Student: The target is a cupin domain-containing protein, with this sequence: MTMKPTIIRSTKATESFIKDKKVRDILKTKDWPFGLALVKKTTNDIRAGYDKESDVVYYVLKGKSTCTLNGKKYKVKQGDFIVSPKGTVYKNLKGTTLLAISYPVYDREKRVYVE

The starting minibinder is: MSEEERRREFMMLVAMYLAALFEKHGIDEDDPDDLEELRQAFIKMIEIFEKGGPDAADEIRDAVKKLKSS

Here is the predicted structure of the unmutated complex.
């Protein structure tokens, strides 16, 4: 993996509202190998899904919840990692604020919901 | 150690560093200047990964320790 010389435009983090979460993308550009986002889970009306192309590591900054990885349930709390390689069917219930690091950079259009 | 395992370890270490930065500096997720601080810290961690070869993980672990102890 080779880092390219590039200009990273200074912009406000992009806030998006998705039905079950608030996502603040901190670094999301195709010129970088990794993406960074803050994710806050705000409802339990949540669809399980998987990412076609990206591995994602979540770190629980605050709170606690129950998540599933390929159908298996885990309780998670502040300080825990959730490791979700591409293809992992993932769901996380309300209660956490997460750092999300992706490789390659996460693309919402390549997430597939299975519920 | 495979490249996939090395990458995963890097992702976990960077998350630990950014979390420590959150706590130590009181990062406000709604403050643009604080978010820029996170972005710059993340960019620096990526640069360590890209340059560092076998020492990159140790460099990040040391940065986490230093941040937590200062």

Tutor: All structures and binding effects here are inferred by computation, not observed.

Student: With F10W/A19R/F49W/E50L, does the binder become less sticky toward the target?

Tutor: Yes, it is predicted to be less sticky, so the start remains our reference. Both tryptophans keep their predecessors' contact with target Phe34, and Arg19 hydrogen-bonds to the backbone of target Gly79. However, binder Asp30 loses its salt bridge to target Arg24, which may offset that gain.

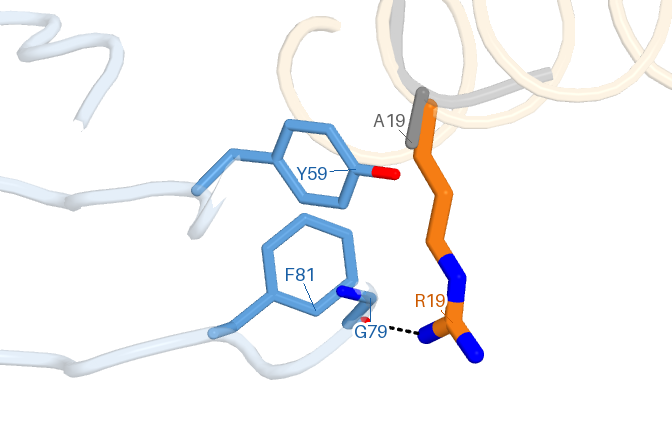
A19R beside target Tyr59, Gly79 and Phe81, with the old binder overlaid on the new pose (old side chain gray, new orange, target blue). Dashes in these pictures mark polar contacts in a single prediction; the text goes by what most predictions agree on, which may be fewer bonds.

Student: Is A19N/F42V harmful or helpful?

Tutor: Very harmful, the prediction suggests. Binder Phe42, in the second helix, lies against target Leu27, Phe34, Gly35, Leu36 and Ile101, whereas valine reaches only Leu36. Leaving that hydrophobic patch uncovered probably costs more than Asn19 gains by hydrogen-bonding to target Tyr59.

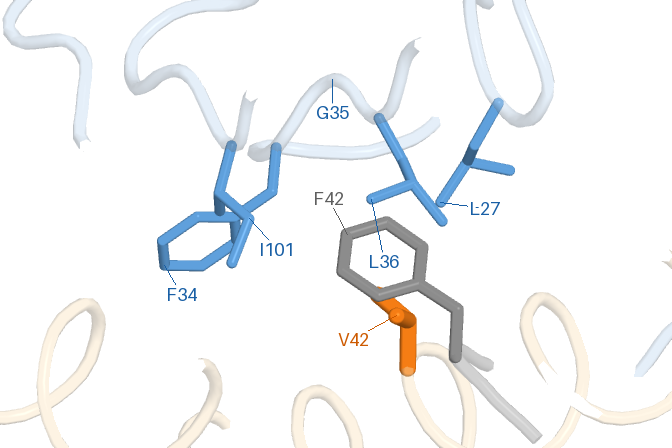
F42V with target Leu27, Phe34, Gly35, Leu36 and Ile101.

Student: Does R7K/E29V/I46K/E50D increase binding, decrease it or leave it unchanged?

Tutor: Predicted binding decreases, and the pose shifts. Binder Ile46 covers target Trp32, Pro33 and Phe34, but lysine retains only Trp32, and its charge may suit that nonpolar surface poorly. Lys7 also lets go of target Phe34, and Val29 lacks the old backbone hydrogen bond to target Arg24.

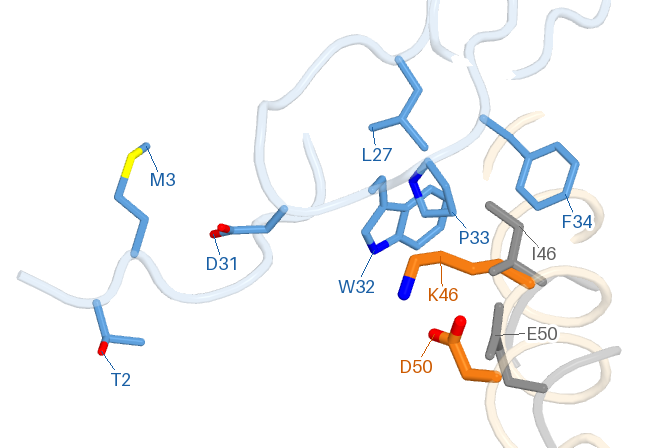
I46K and E50D near target Trp32, Pro33 and Phe34.

Student: What does R7H/R8E/L35V/E47Q do to affinity?

Tutor: It reduces the predicted affinity. His7 keeps arginine's partners, target Phe34 and Tyr103, and adds a hydrogen bond to the latter. Val35 still meets target Arg24, while Glu8 and Gln47 make no lasting contact. These contacts do not readily explain the decline.

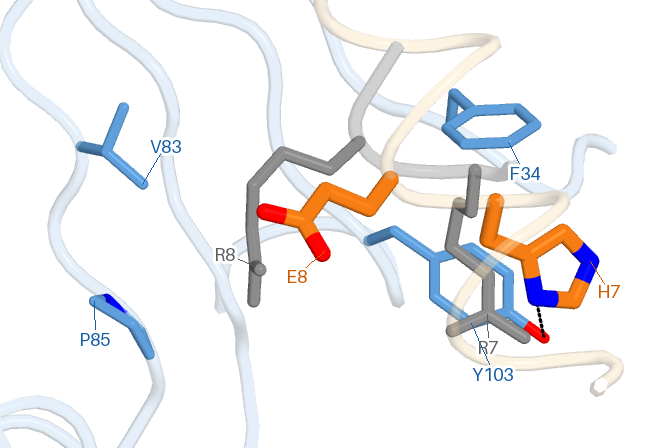
R7H and R8E with target Phe34, Val83, Pro85 and Tyr103.

Student: How would binding shift with F10Y/I43F/E47F/F49Y?

Tutor: It is expected to weaken. Phe43 extends from target Trp32 to Ile8 and Leu27, and Tyr49 stays against target Phe34. But Tyr10 loses phenylalanine's hold on that same ring, and Phe47 finds no steady partner, so extra aromatic bulk need not mean extra grip.

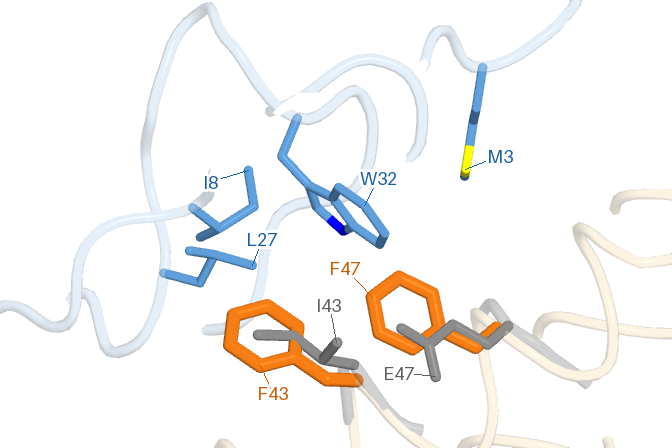
I43F and E47F near target Ile8, Leu27 and Trp32.

Student: Does F42M/F49L make the binder less sticky?

Tutor: Yes, in the model. Met42 holds target Phe34 and Leu36 but gives up Leu27, Gly35 and Ile101, while Leu49 falls away from target Phe34. Both replacements are hydrophobic, so the broad, flat shape of the original rings probably matters.

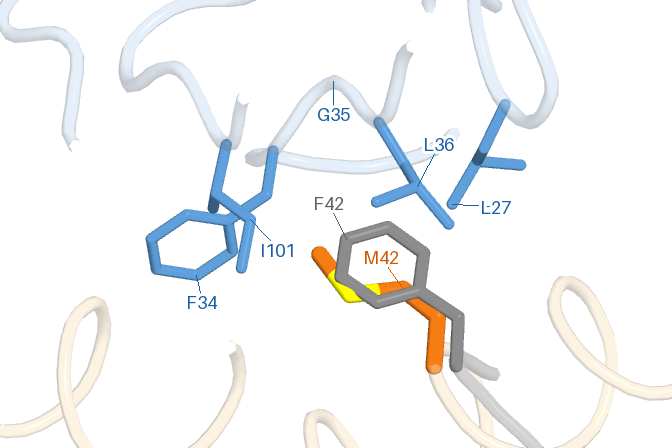
F42M with target Leu27, Phe34, Gly35, Leu36 and Ile101.

Student: Would A15L/I46L/E47K/F49Y hurt or help?

Tutor: It is predicted to help, and this candidate becomes the reference. Binder Ala15, in the first helix, touches only target Tyr59. Leucine also reaches Val57, Phe81, Leu99 and Ile101, apparently filling a hydrophobic hollow on the target's strands. Leu46 keeps target Trp32 and Phe34, Lys47 joins Trp32, and Tyr49 remains on Phe34. Leu15 is the likeliest contributor, though it is not isolated.

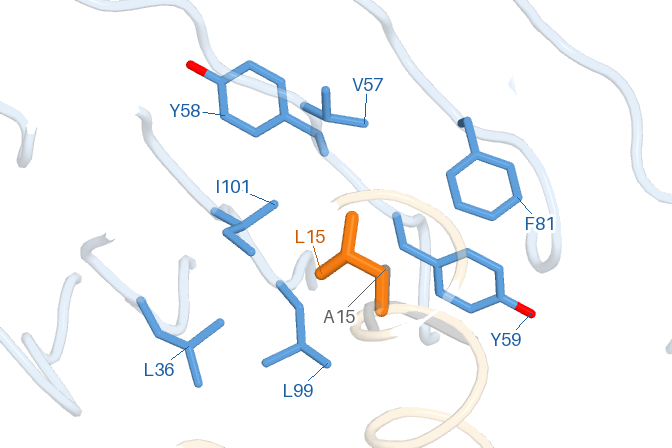
A15L among target Val57, Tyr59, Phe81, Leu99 and Ile101, with the old binder overlaid on the new pose.

Student: How would you classify binding after R7Q/R8N?

Tutor: As decreased, by prediction. Gln7 retains target Phe34 and Tyr103, and Asn8 picks up target Met3. Binder Asp30 loses a salt bridge to target Lys22, but the substituted positions offer no clear explanation.

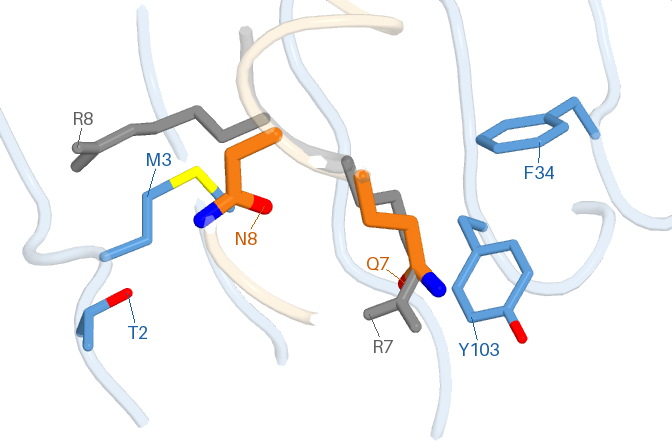
R7Q and R8N with target Met3, Phe34 and Tyr103.

Student: What happens to affinity with E4S/F22W?

Tutor: Computed affinity rises, making this the new reference. Ser4 has no steady contact, but it removes a negative charge near target Asp55. Trp22 spans target Leu38 and Leu61, where the previous reference's phenylalanine reaches just Leu61. Less repulsion, wider hydrophobic coverage or both may outweigh the salt bridges lost to target Lys22 and Lys62.

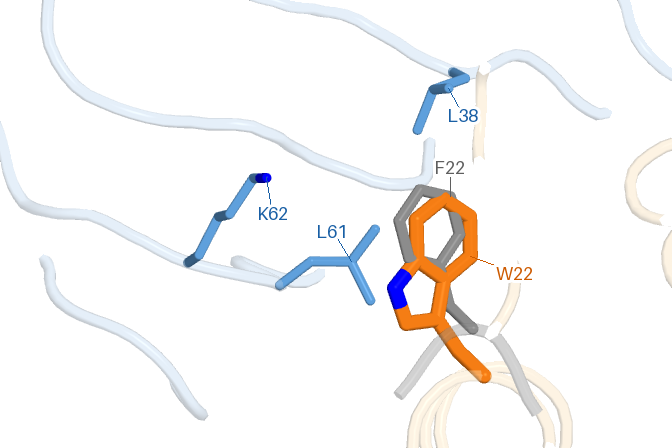
F22W with target Leu38, Leu61 and Lys62.

Student: Which way would binding move with S2T/R7I/M12Y/L15A?

Tutor: It would likely weaken in the model. Ile7 and Tyr12 preserve the old contacts, and Thr2 stays clear of the target. Ala15 withdraws from the hollow and touches only target Phe81, which seems the main loss.

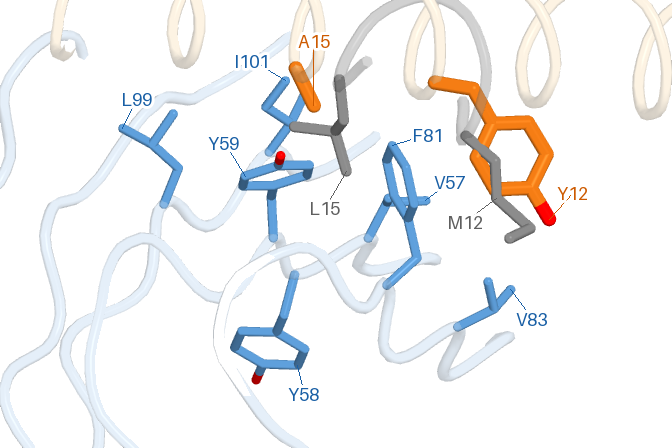
L15A and M12Y near target Val57, Tyr59, Phe81, Leu99 and Ile101.

Student: Is the L15A/Y49F variant less sticky?

Tutor: Yes, its predicted binding is weaker. Phe49 meets target Phe34 just as tyrosine does, whereas Ala15 keeps only target Tyr59. That strengthens the inference that position 15 needs leucine's reach.

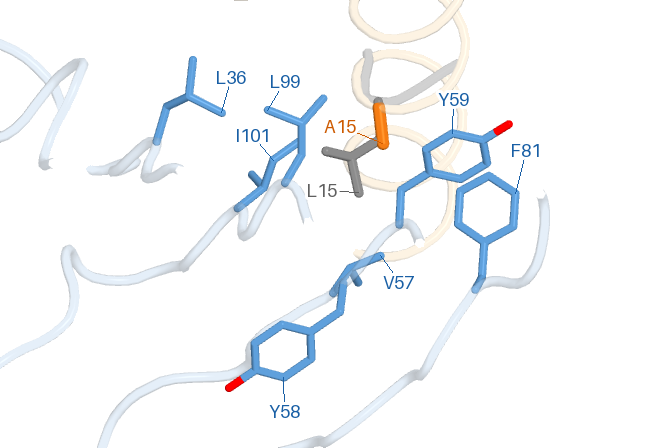
L15A with target Val57, Tyr59, Phe81, Leu99 and Ile101.

Student: Is F10Y/M12F/A19V/D30E a help or a harm?

Tutor: A harm, according to the prediction. Phe12 spreads from target Phe81 to Ile8, Val57 and Val83, and Glu30 forms salt bridges with target Arg24 and Lys40. Yet the pose shifts, Tyr10 loses target Phe34, and binder Met16 leaves target Phe81. The local gains may come at the expense of overall fit.

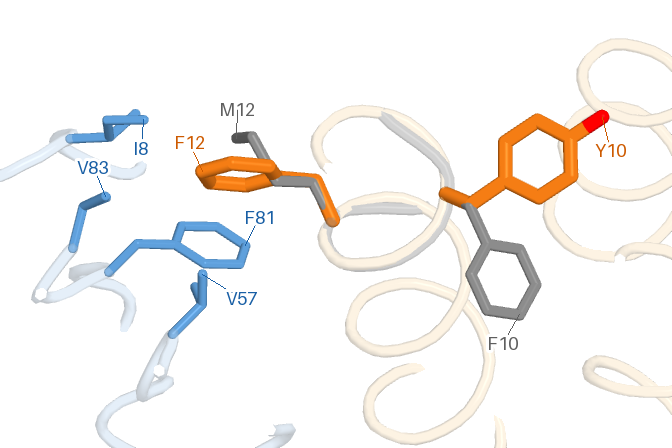
M12F and F10Y with target Ile8, Val57, Phe81 and Val83, the old binder overlaid on the new pose.

Student: Is binding increased, decreased or unchanged by F10Y/R39N?

Tutor: Decreased, as modelled. Tyr10 again fails to hold target Phe34, perhaps because its hydroxyl fits poorly there. Binder Arg39 stretches along target Lys12, Ile26 and Leu27, while the shorter asparagine manages only Ile26. Either loss could be responsible.

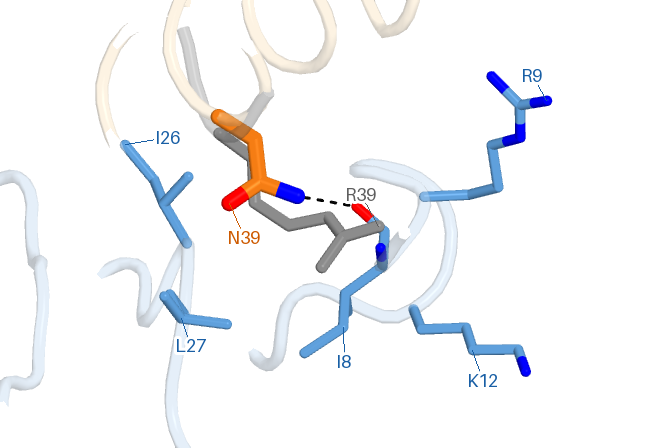
R39N near target Lys12, Ile26 and Leu27.

Student: What does P32D/M45L do to affinity?

Tutor: It leaves predicted affinity about the same, and the reference stays. Neither original residue has a steady partner on the target. Asp32 merely grazes target Arg24 and Leu45 stays out of contact, which probably explains the tolerance.

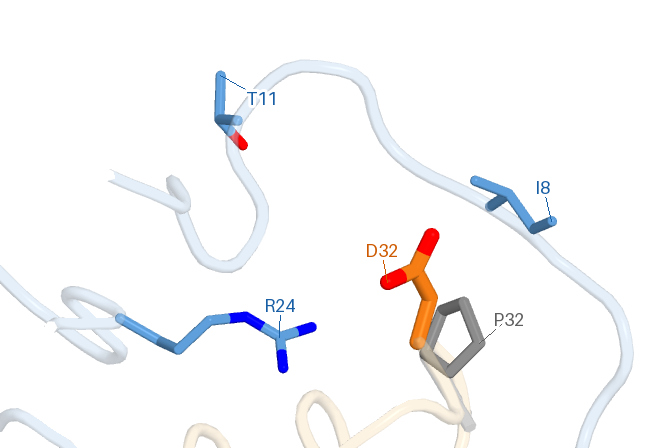
P32D near target Ile8, Thr11 and Arg24.

Student: How would binding respond to E36N/E50A?

Tutor: It is not expected to shift much, so neither is kept. Asn36 drops a faint contact with the target loop around Thr11, and Ala50 only brushes target Trp32, where glutamate rests more fully. These contacts look dispensable.

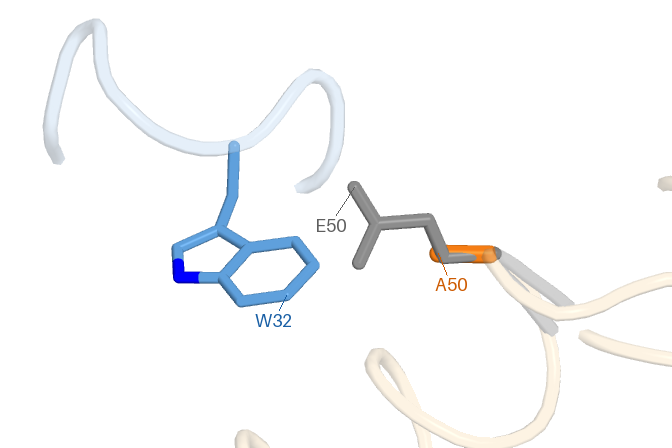
E50A beside target Trp32.

Student: Does the binder lose stickiness with F10L/L15F/E36K/K47M?

Tutor: Yes, the predicted loss is large. The model cannot place this binder reliably, so its contacts cannot be read. Phenylalanine might overfill the hollow that Leu15 occupies, but with the other substitutions present that is only a guess.

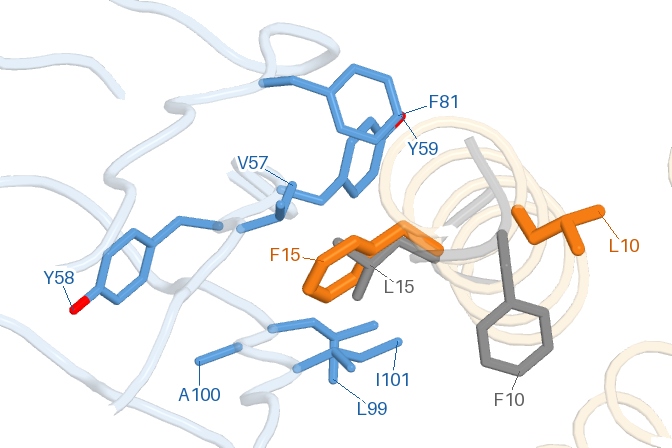
L15F and F10L with target Val57, Tyr59, Phe81, Leu99 and Ile101.

Student: Is M16R/L46D harmful or helpful?

Tutor: Strongly harmful, by prediction. Arg16 still lies against target Phe81, but Asp46 loses target Phe34 and puts a negative charge beside Trp32. Binder Arg39 and Ile43 also release target Leu27, and Lys47 leaves target Trp32. As with lysine earlier, a charge at 46 seems to unsettle this hydrophobic patch.

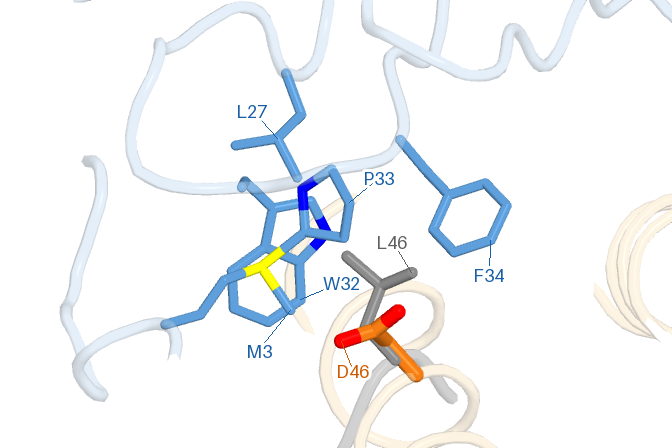
L46D near target Leu27, Trp32, Pro33 and Phe34.

Student: Which design comes out best overall?

Tutor: The one carrying E4S/A15L/F22W/I46L/E47K/F49Y. It is predicted to bind far better than the start, with a confidently modelled interface. Its sequence is: MSESERRREFMMLVLMYLAALWEKHGIDEDDPDDLEELRQAFIKMLKIYEKGGPDAADEIRDAVKKLKSS

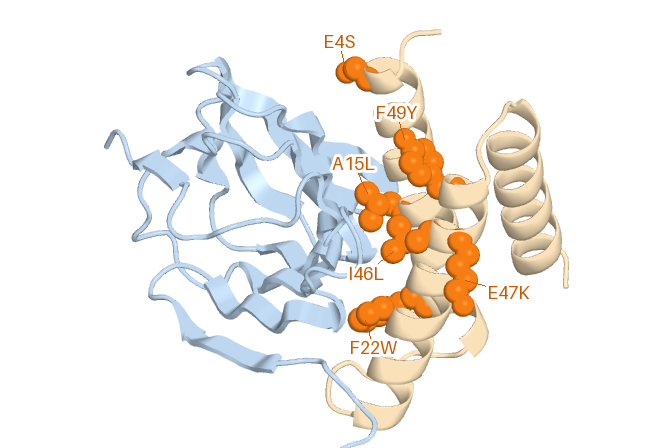
The final complex, with the target pale blue, the binder pale orange and side chains that differ from the start as orange spheres.

Student: So what does this target want from a binder?

Tutor: The predictions favor two helices presenting well-fitted hydrophobic side chains. On the first, Leu15 fills the hollow around target Val57, Tyr59, Phe81, Leu99 and Ile101, Met11 lies alongside, and Trp22 covers target Leu38 and Leu61. On the second, Phe42 spans the patch around target Leu27 and Leu36, while Leu46 covers target Trp32 and Phe34. Binder Phe10 and an aromatic ring at 49 also meet Phe34.

Around this core, the favored design has a neutral residue at 4, long side chains at 7 and 39, and an acidic loop residue at 30 facing target Arg24. Binder positions 32, 36, 45 and 50 look tolerant. The predictions argue against shrinking 15, removing the ring at 42, charging 46 or placing tyrosine at 10, although each of these lessons comes from substitutions made in combination.